# Fitting a minibinder to a bacterial PIN domain

The binder covers a mostly helical surface of a bacterial PIN domain-containing protein, where nonpolar side chains lie among charged ones. It is a 94-residue minibinder that reaches this surface with two helices. All structures and binding effects described here come from computation, not from experiment.

Target sequence: MKVVVDTNVLVSAILKGRVPRAVIQFIVAHPDWEWIVSQEIVREYKEVLSRRKFKLTDEVISEWFEIIDTFITLIDVNVEIDFPRDRKDAKFLACAVAAEADFLITGDSDFNQAQTLLNTTIISVSLFNSLVCQEGK

Starting binder sequence: GSELRKRLKRQRKRVKKLLKRLRAKGASPETIFILAKPLLLIIKMLQNEEYPEEDLDKIDQVLDQAEEEFDEDDDDDDEDFEDEDDEDEDEDED

In silico complex, binder last:
């Protein structure tokens, strides 16, 4: 299974989001779930985590960088892919299409229900947690 | 306190050393994912600023088992950074 994760979901997991953190912990702990990123996405992850407004210590940032560098699968994305014009989401959609990702996990305020683009299911972090992470018996 | 934090700091070095060796050997994703729990516990403790001995013991258990099972070349284990307990970092041996 291949997943692309919106930066806002990762930020919520790092700060205080119980559900976003449970989703990241699930992905990191399950090798059959590949965390797919592009160079543009990983650079955004690291840039956003370094912002002073989040008040993360250098030590905490370093450990999250270690998680990211350890458990992501980095792919090359062809920039020729045209999407519906949602500019902020273009890099995630391009990555999901290039990797043939099964899911693109987004923040709850972005979607109230799952959508499909090509073969990728665009799903909220809460719904992904309920359907995928909590299915562990 | 500071004693439990020092123990965590040594565990962080052990995890990073083991990851470096496993990556160099081309270890499988399943092998690398054994270290997911140690890494997640380390982040939890650093962010909470709490160092429960139970969590520290879980990390030791995973690392001891992983090092025994996957680290057959013990000669490369003498990169020891346990002297980080006195934060006097102006030391350079040259």
């Amino acid at each position: 299974m291949k997943v692309v994760v919106d930066t806002n979901v990762l930020v919520s997991a790092i700060l205080k989001g119980r559900v976003p953190r449970a989703v990241i912990q699930f992905i990191v702990a399950h090798p059959d779930w590949e965390w797919i990123v592009s160079q543009e996405i990983v650079r955004e992850y690291k840039e956003v985590l370094s912002r002073r407004k989040f008040k993360l210590t250098d030590e905490v940032i370093s450990e999250w960088f270690e998680i990211i560098d350890t458990f992501i699968t980095l792919i090359d994305v062809n920039v020729e892919i045209d999407f519906p014009r949602d500019r902020k989401d273009a890099k995630f959609l391009a990555c999901a299409v290039a990797a043939e990702a099964d899911f693109l996990i987004t923040g709850d305020s972005d979607f109230n229900q799952a959508q499909t683009l090509l073969n990728t299911t665009i799903i909220s972090v809460s719904l992904f947690n309920s359907l995928v992470c909590q299915e562990g018996k | 306190g500071s004693e439990l934090r020092k123990r965590l700091k040594r565990q962080r070095k052990r995890v990073k050393k083991l990851l470096k060796r496993l990556r160099a050997k081309g270890a499988s994703p399943e092998t690398i994912f054994i270290l997911a729990k140690p890494l997640l516990l380390i982040i939890k403790m650093l962010q909470n600023e709490e160092y429960p001995e139970e969590d520290l013991d879980k990390i030791d258990q995973v690392l001891d088992q992983a090092e025994e099972e996957f680290d057959e070349d013990d000669d490369d284990d003498d990169e020891d950074f346990e002297d980080e307990d006195d934060e006097d970092e102006d030391e350079d041996e040259d």

Initially, the binder's first helix offers R5, R12, K16 and R23 to the target's glutamates E59, E63 and E66. Its second helix lays mostly nonpolar side chains across target residues including V28, W64, I67 and F71. Each round makes one or two substitutions in the working design, the best binder so far, and is judged against it.

## Round 1: L40F

Does L40F strengthen or weaken the predicted complex?

Result: It strengthens it. On the binder's second helix, L40 touches target Q25 and V28. Phenylalanine keeps both and also reaches I24, W64 and I67. The larger ring probably fills this nonpolar patch more completely, outweighing a few contacts lost elsewhere. L40F enters the working design.

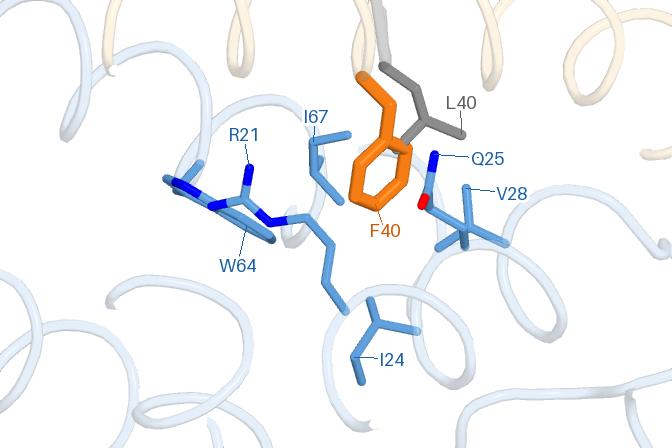
L40F near target I24, Q25, V28, W64 and I67, with the old side chain gray, the new one orange and target residues blue. Only one of the repeated predictions is pictured each time, with dashes for its possible hydrogen bonds; only those that persist from model to model count as bonds in the text.

## Round 2: L46F

If L46F were made, would predicted binding suffer?

Result: Yes, severely. Either side chain at this second-helix position rests against target E59, and binder R12 even gains contact with target E63. The contacts do not explain the drop, though a rigid ring may fit poorly along this acidic edge. L46 stays.

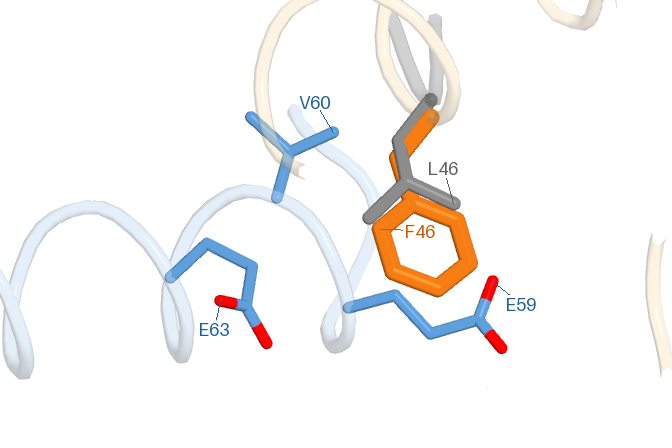
L46F beside target E59, V60 and E63.

## Round 3: F40Y

Does modelled binding rise after F40Y?

Result: No, it falls sharply. F40 nestles among target I24, Q25, V28, W64 and I67, whereas the tyrosine variant cannot be placed reliably. Tyrosine adds only a hydroxyl, but burying that polar group without a hydrogen-bond partner would be costly. F40 stays.

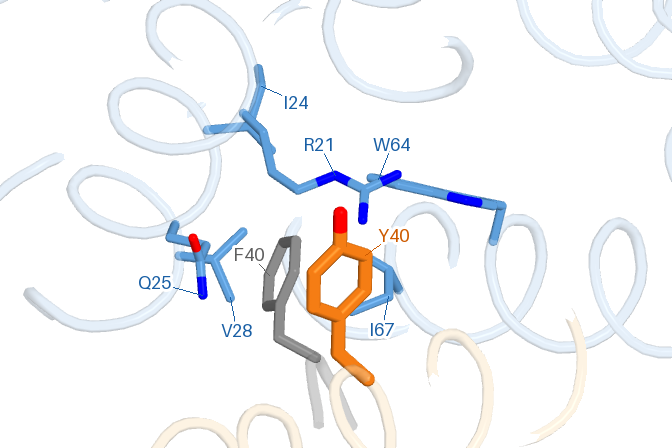
F40Y laid onto the earlier design's pose, near target I24, V28, W64 and I67.

## Round 4: L39I

How does L39I stack up against the working design on predicted binding?

Result: Behind it. Both isomers contact target I67 and F71, while binder L46 gains and binder I42 loses contact with target E63. Isoleucine branches next to the backbone and may sit less comfortably in the second helix. L39 stays.

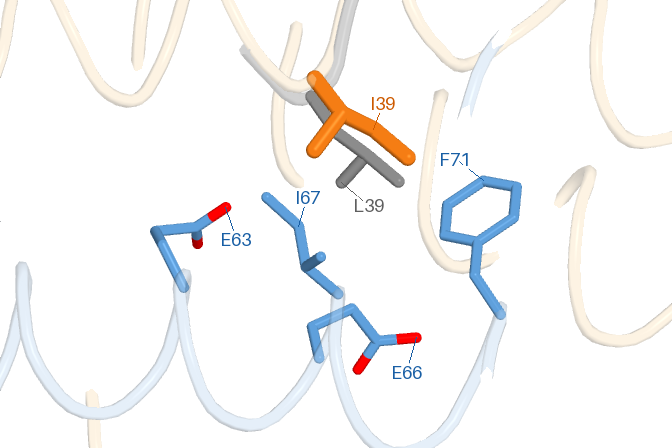
L39I beside target E63, E66, I67 and F71.

## Round 5: Q47E

Would Q47E be a gain or a loss for predicted binding?

Result: A gain. Late in the second helix, Q47 hydrogen-bonds to target R21 and the backbone of I14, and touches V60. Glutamate instead forms a salt bridge with R21 and lies against target K16. A negative charge seems to suit this basic corner well enough to offset the lost contacts. Q47E is carried forward.

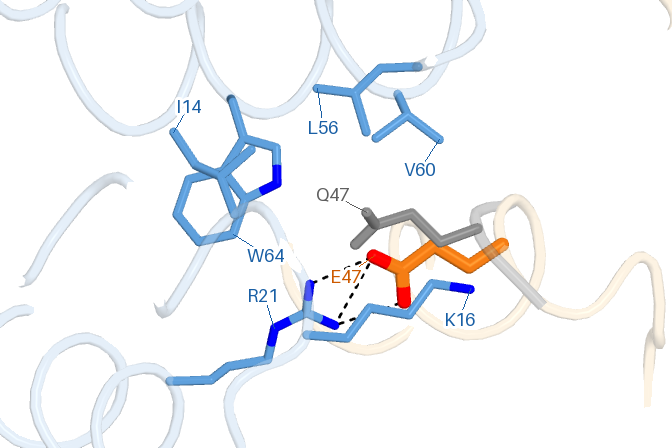
Q47E near target I14, K16, R21 and V60.

## Round 6: F40R

Does F40R improve the modelled fit to the target?

Result: No, predicted binding worsens greatly. The ring's contacts with target Q25, V28, W64 and I67 give way to an uncertain binding arrangement. Arginine brings a charge to a largely nonpolar site, which probably rejects it much as it does tyrosine's hydroxyl. F40 stays.

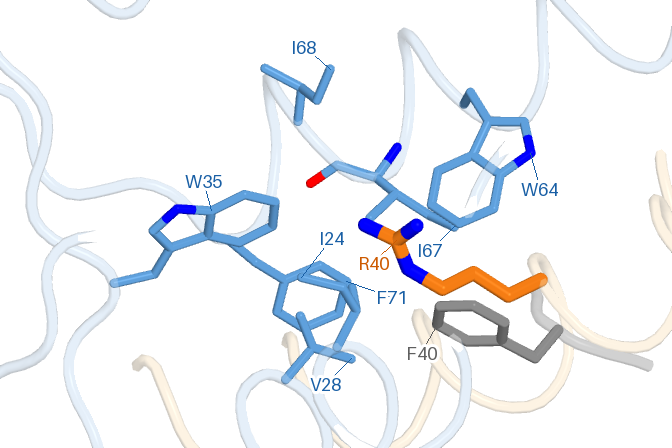
F40R laid onto the earlier design's pose, near target V28, W64, I67 and F71.

## Round 7: D78N

Does D78N strengthen or weaken the predicted complex?

Result: Neither, to any clear degree. Position 78 lies in the binder's acidic tail, and neither side chain keeps a lasting contact with the target. Removing one charge there appears unimportant. D78 stays.

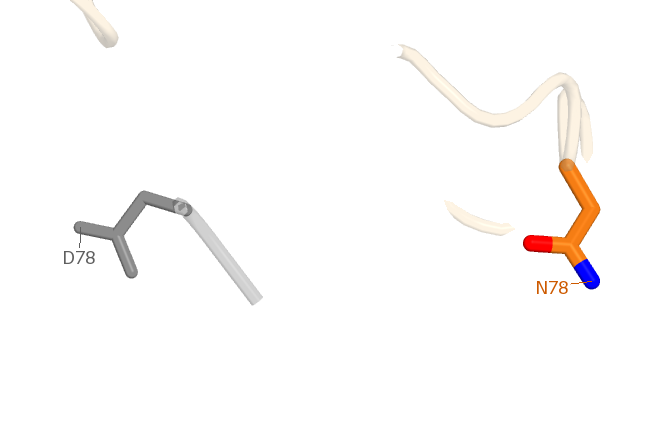
D78N, with the old binder laid onto the new pose and no target residue close enough to draw.

## Round 8: L35Y

If L35Y were made, would predicted binding suffer?

Result: Yes, it would. L35, on the second helix, only grazes target F71, and tyrosine finds no regular partner. Binder R23 gains packing against target T70, but binder A36 loses target V28 and binder L39 loses target F71. Leucine may matter indirectly, by helping to seat its helix. L35 stays.

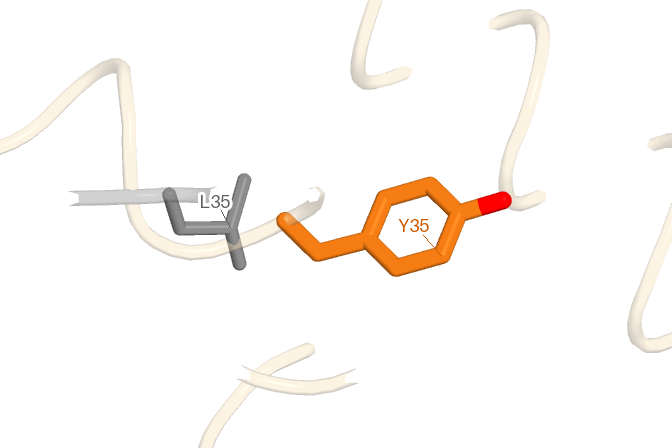
L35Y, with no target residue close enough to draw.

## Round 9: I32V+L39Y

Does modelled binding rise after I32V+L39Y?

Result: No, it falls steeply. Both second-helix positions originally touch target F71. The shorter V32 merely brushes T70 and F71, while Y39 keeps E66 and I67 but loses F71. Binder R23 also loses its salt bridge to target E66 and its hydrogen bond to T70. The packing seems disturbed across both helices, but neither substitution can be blamed separately. Both are dropped.

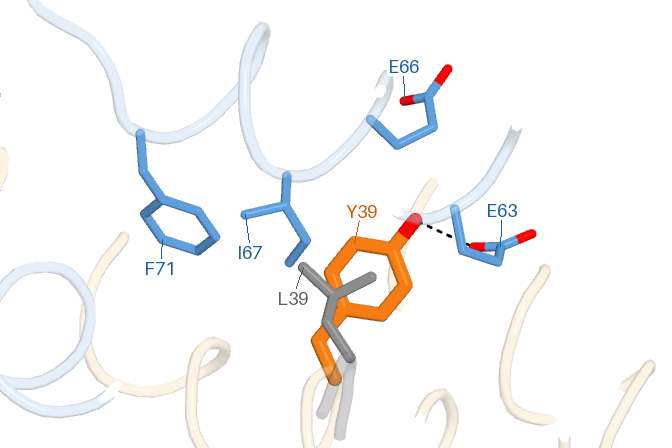
L39Y beside target E63, E66, I67 and F71.

## Round 10: E89H

How does E89H stack up against the working design on predicted binding?

Result: Roughly level. Neither glutamate nor histidine at this tail position engages the target consistently, so there is little to gain or lose. E89 stays.

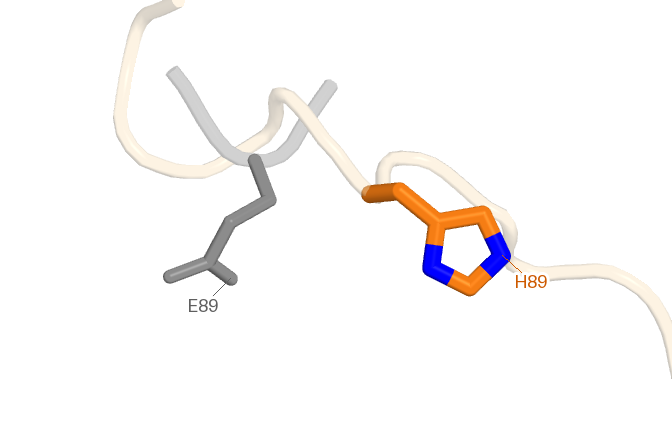
E89H, with the old binder laid onto the new pose and no target residue close enough to draw.

## Round 11: R12K+F40Y

Would R12K+F40Y be a gain or a loss for predicted binding?

Result: A heavy loss. Beforehand, first-helix R12 forms salt bridges with target E59 and E63, and F40 occupies the nonpolar patch. Afterwards, no dependable arrangement emerges. F40Y alone was already very damaging, so this says little about lysine, which preserves the positive charge. Neither substitution is kept.

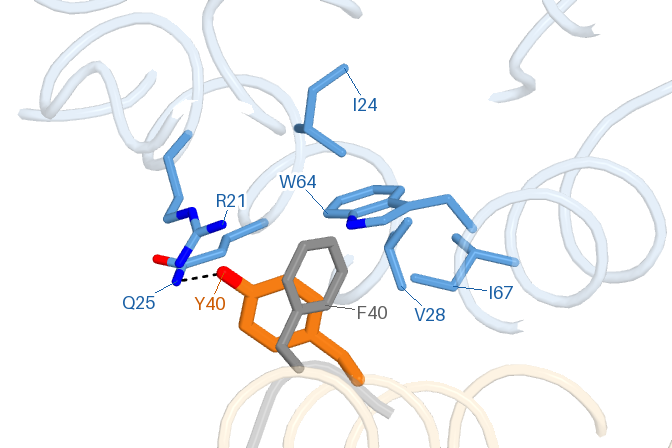
F40Y near target I24, Q25, V28, W64 and I67.

## Round 12: E47W

Does E47W improve the modelled fit to the target?

Result: No, predicted binding is far worse. E47 pairs with target R21 and touches K16, but the tryptophan variant has no trustworthy placement. Replacing the acid with a bulky neutral ring removes the salt bridge and may crowd this corner. E47 stays.

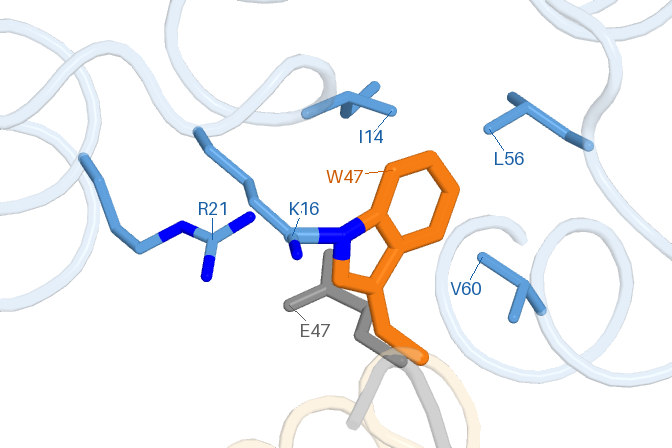
E47W near target I14, K16, R21 and V60.

## Round 13: L35V

Does L35V strengthen or weaken the predicted complex?

Result: It weakens it greatly. Valine loses leucine's faint touch on target F71. Binder I32 and L39 also lose F71, and binder A36 loses target V28, although binder F33 gains it. With both a larger and a smaller replacement faring worse, leucine's shape probably supports the surrounding packing. L35 stays.

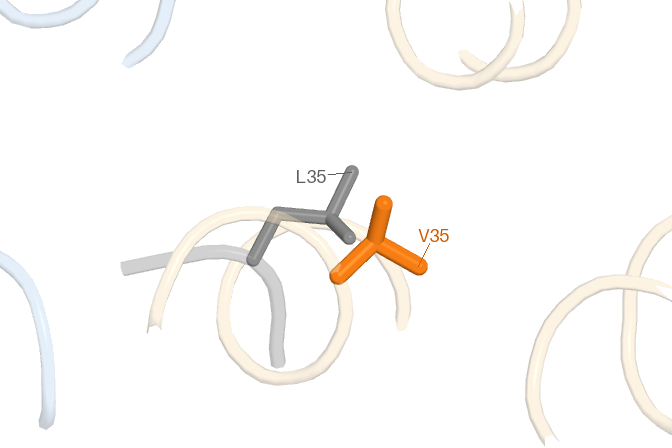
L35V, with no target residue close enough to draw.

## Round 14: L39A

If L39A were made, would predicted binding suffer?

Result: No, it would hold about steady. Leucine touches target E66, I67 and F71, while alanine reaches only I67, so the extra contacts appear dispensable. Leucine and alanine both favor helices, which suggests that isoleucine's earlier penalty reflects an awkward shape. With no clear gain, L39 stays.

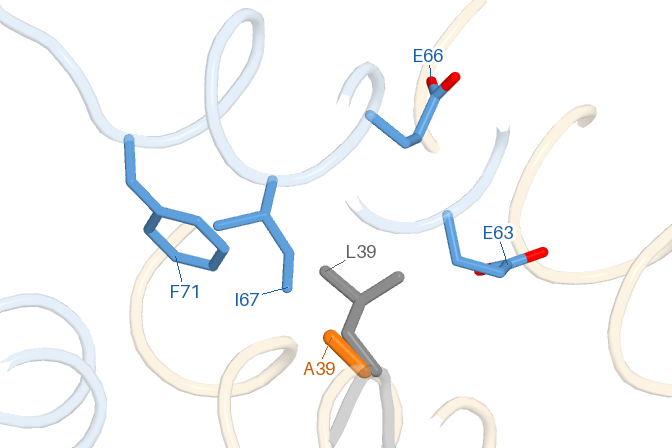
L39A beside target E63, E66, I67 and F71.

## Round 15: E47D

Does modelled binding rise after E47D?

Result: No, it stays essentially flat. Aspartate retains the salt bridge to target R21 and the contact with K16, and a backbone hydrogen bond to K16 appears. Charge seems to matter more here than exact length. E47 stays.

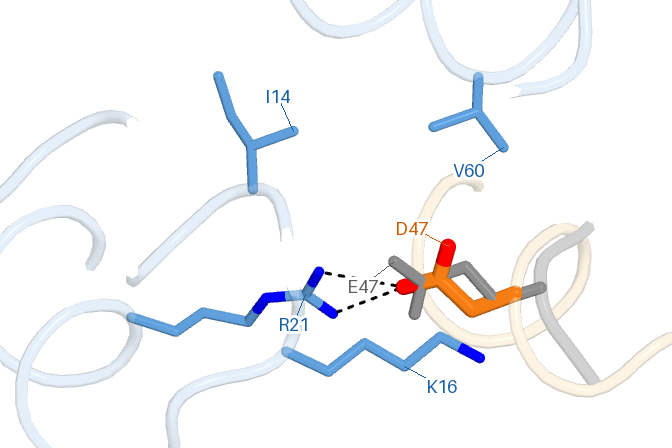
E47D near target I14, K16, R21 and V60.

## Round 16: I42H+I43E

How does I42H+I43E stack up against the working design on predicted binding?

Result: Far behind it. Both second-helix isoleucines lean on target E63, and I43 also meets W64. The variant yields no convincing complex. Two nonpolar side chains become polar, and E43 may repel target E63, but their separate effects are unknown. Both isoleucines stay.

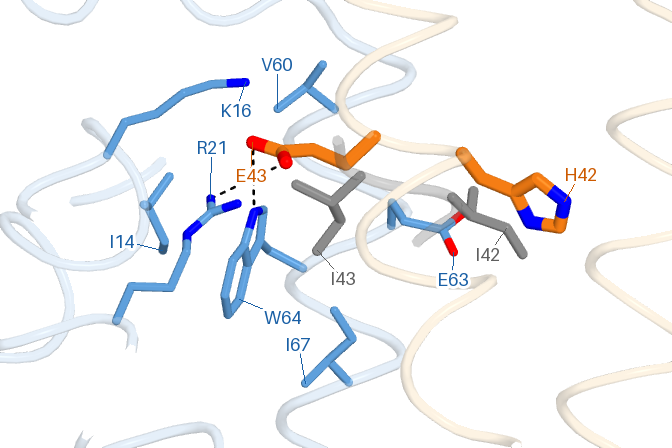
I42H+I43E near target V60, E63, W64 and I67.

## Round 17: F33T+I43L

Would F33T+I43L be a gain or a loss for predicted binding?

Result: A gain. Near the start of the second helix, T33 preserves phenylalanine's contacts with target A29 and P31. L43 likewise preserves those with target E63 and W64. Binder L46 now also reaches target E63, and binder E47 reaches target V60. The helix may settle more snugly, but neither substitution can be credited alone. Both are kept.

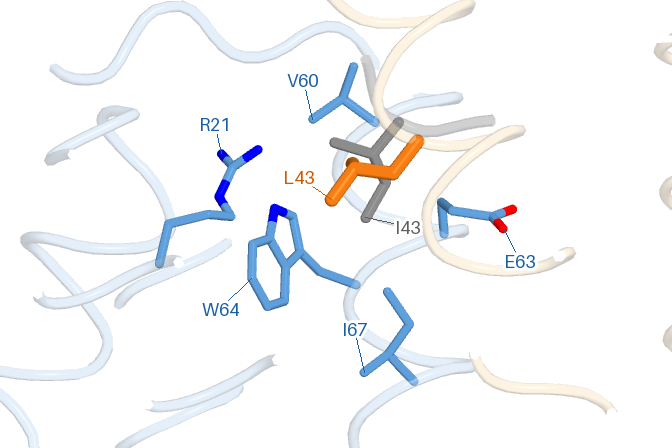
I43L beside target V60, E63, W64 and I67.

## What this target wants

The best design combines F33T+L40F+I43L+Q47E. Its interface is modelled with confidence, and it is predicted to bind far better than the starting binder.

Final binder sequence: GSELRKRLKRQRKRVKKLLKRLRAKGASPETITILAKPLFLILKMLENEEYPEEDLDKIDQVLDQAEEEFDEDDDDDDEDFEDEDDEDEDEDED

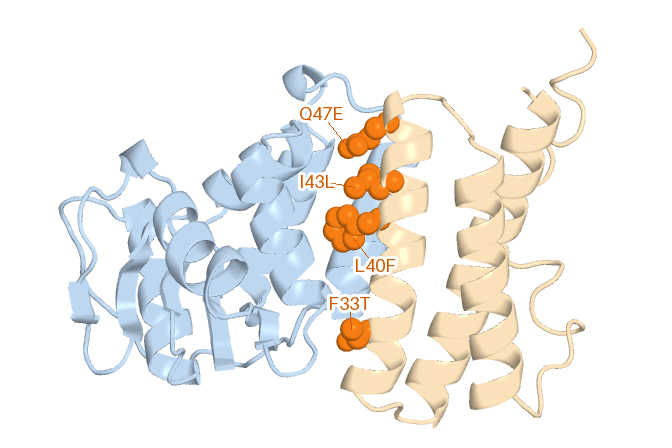
The whole final complex, with the target pale blue, the binder pale orange and side chains that differ from the start as orange spheres.

The predictions favor phenylalanine at binder position 40, against target V28, W64 and I67, and an acid at binder position 47, facing target R21. Around these, they favor aliphatic side chains at binder positions 42, 43 and 46, leucine at 35, and leucine or alanine at 39. Binder I32 and A36 cover target F71, while position 33 needs no ring, at least alongside L43. Binder R5, R12 and R23 pair with target E59, E63 and E66 respectively, though none was changed alone.

The predictions argue against tyrosine or arginine at binder position 40, phenylalanine at 46, tryptophan at 47, isoleucine at 39, and tyrosine or valine at 35. They also disfavor the pairs I32V+L39Y and I42H+I43E, and suggest little benefit from single substitutions in the binder's acidic tail.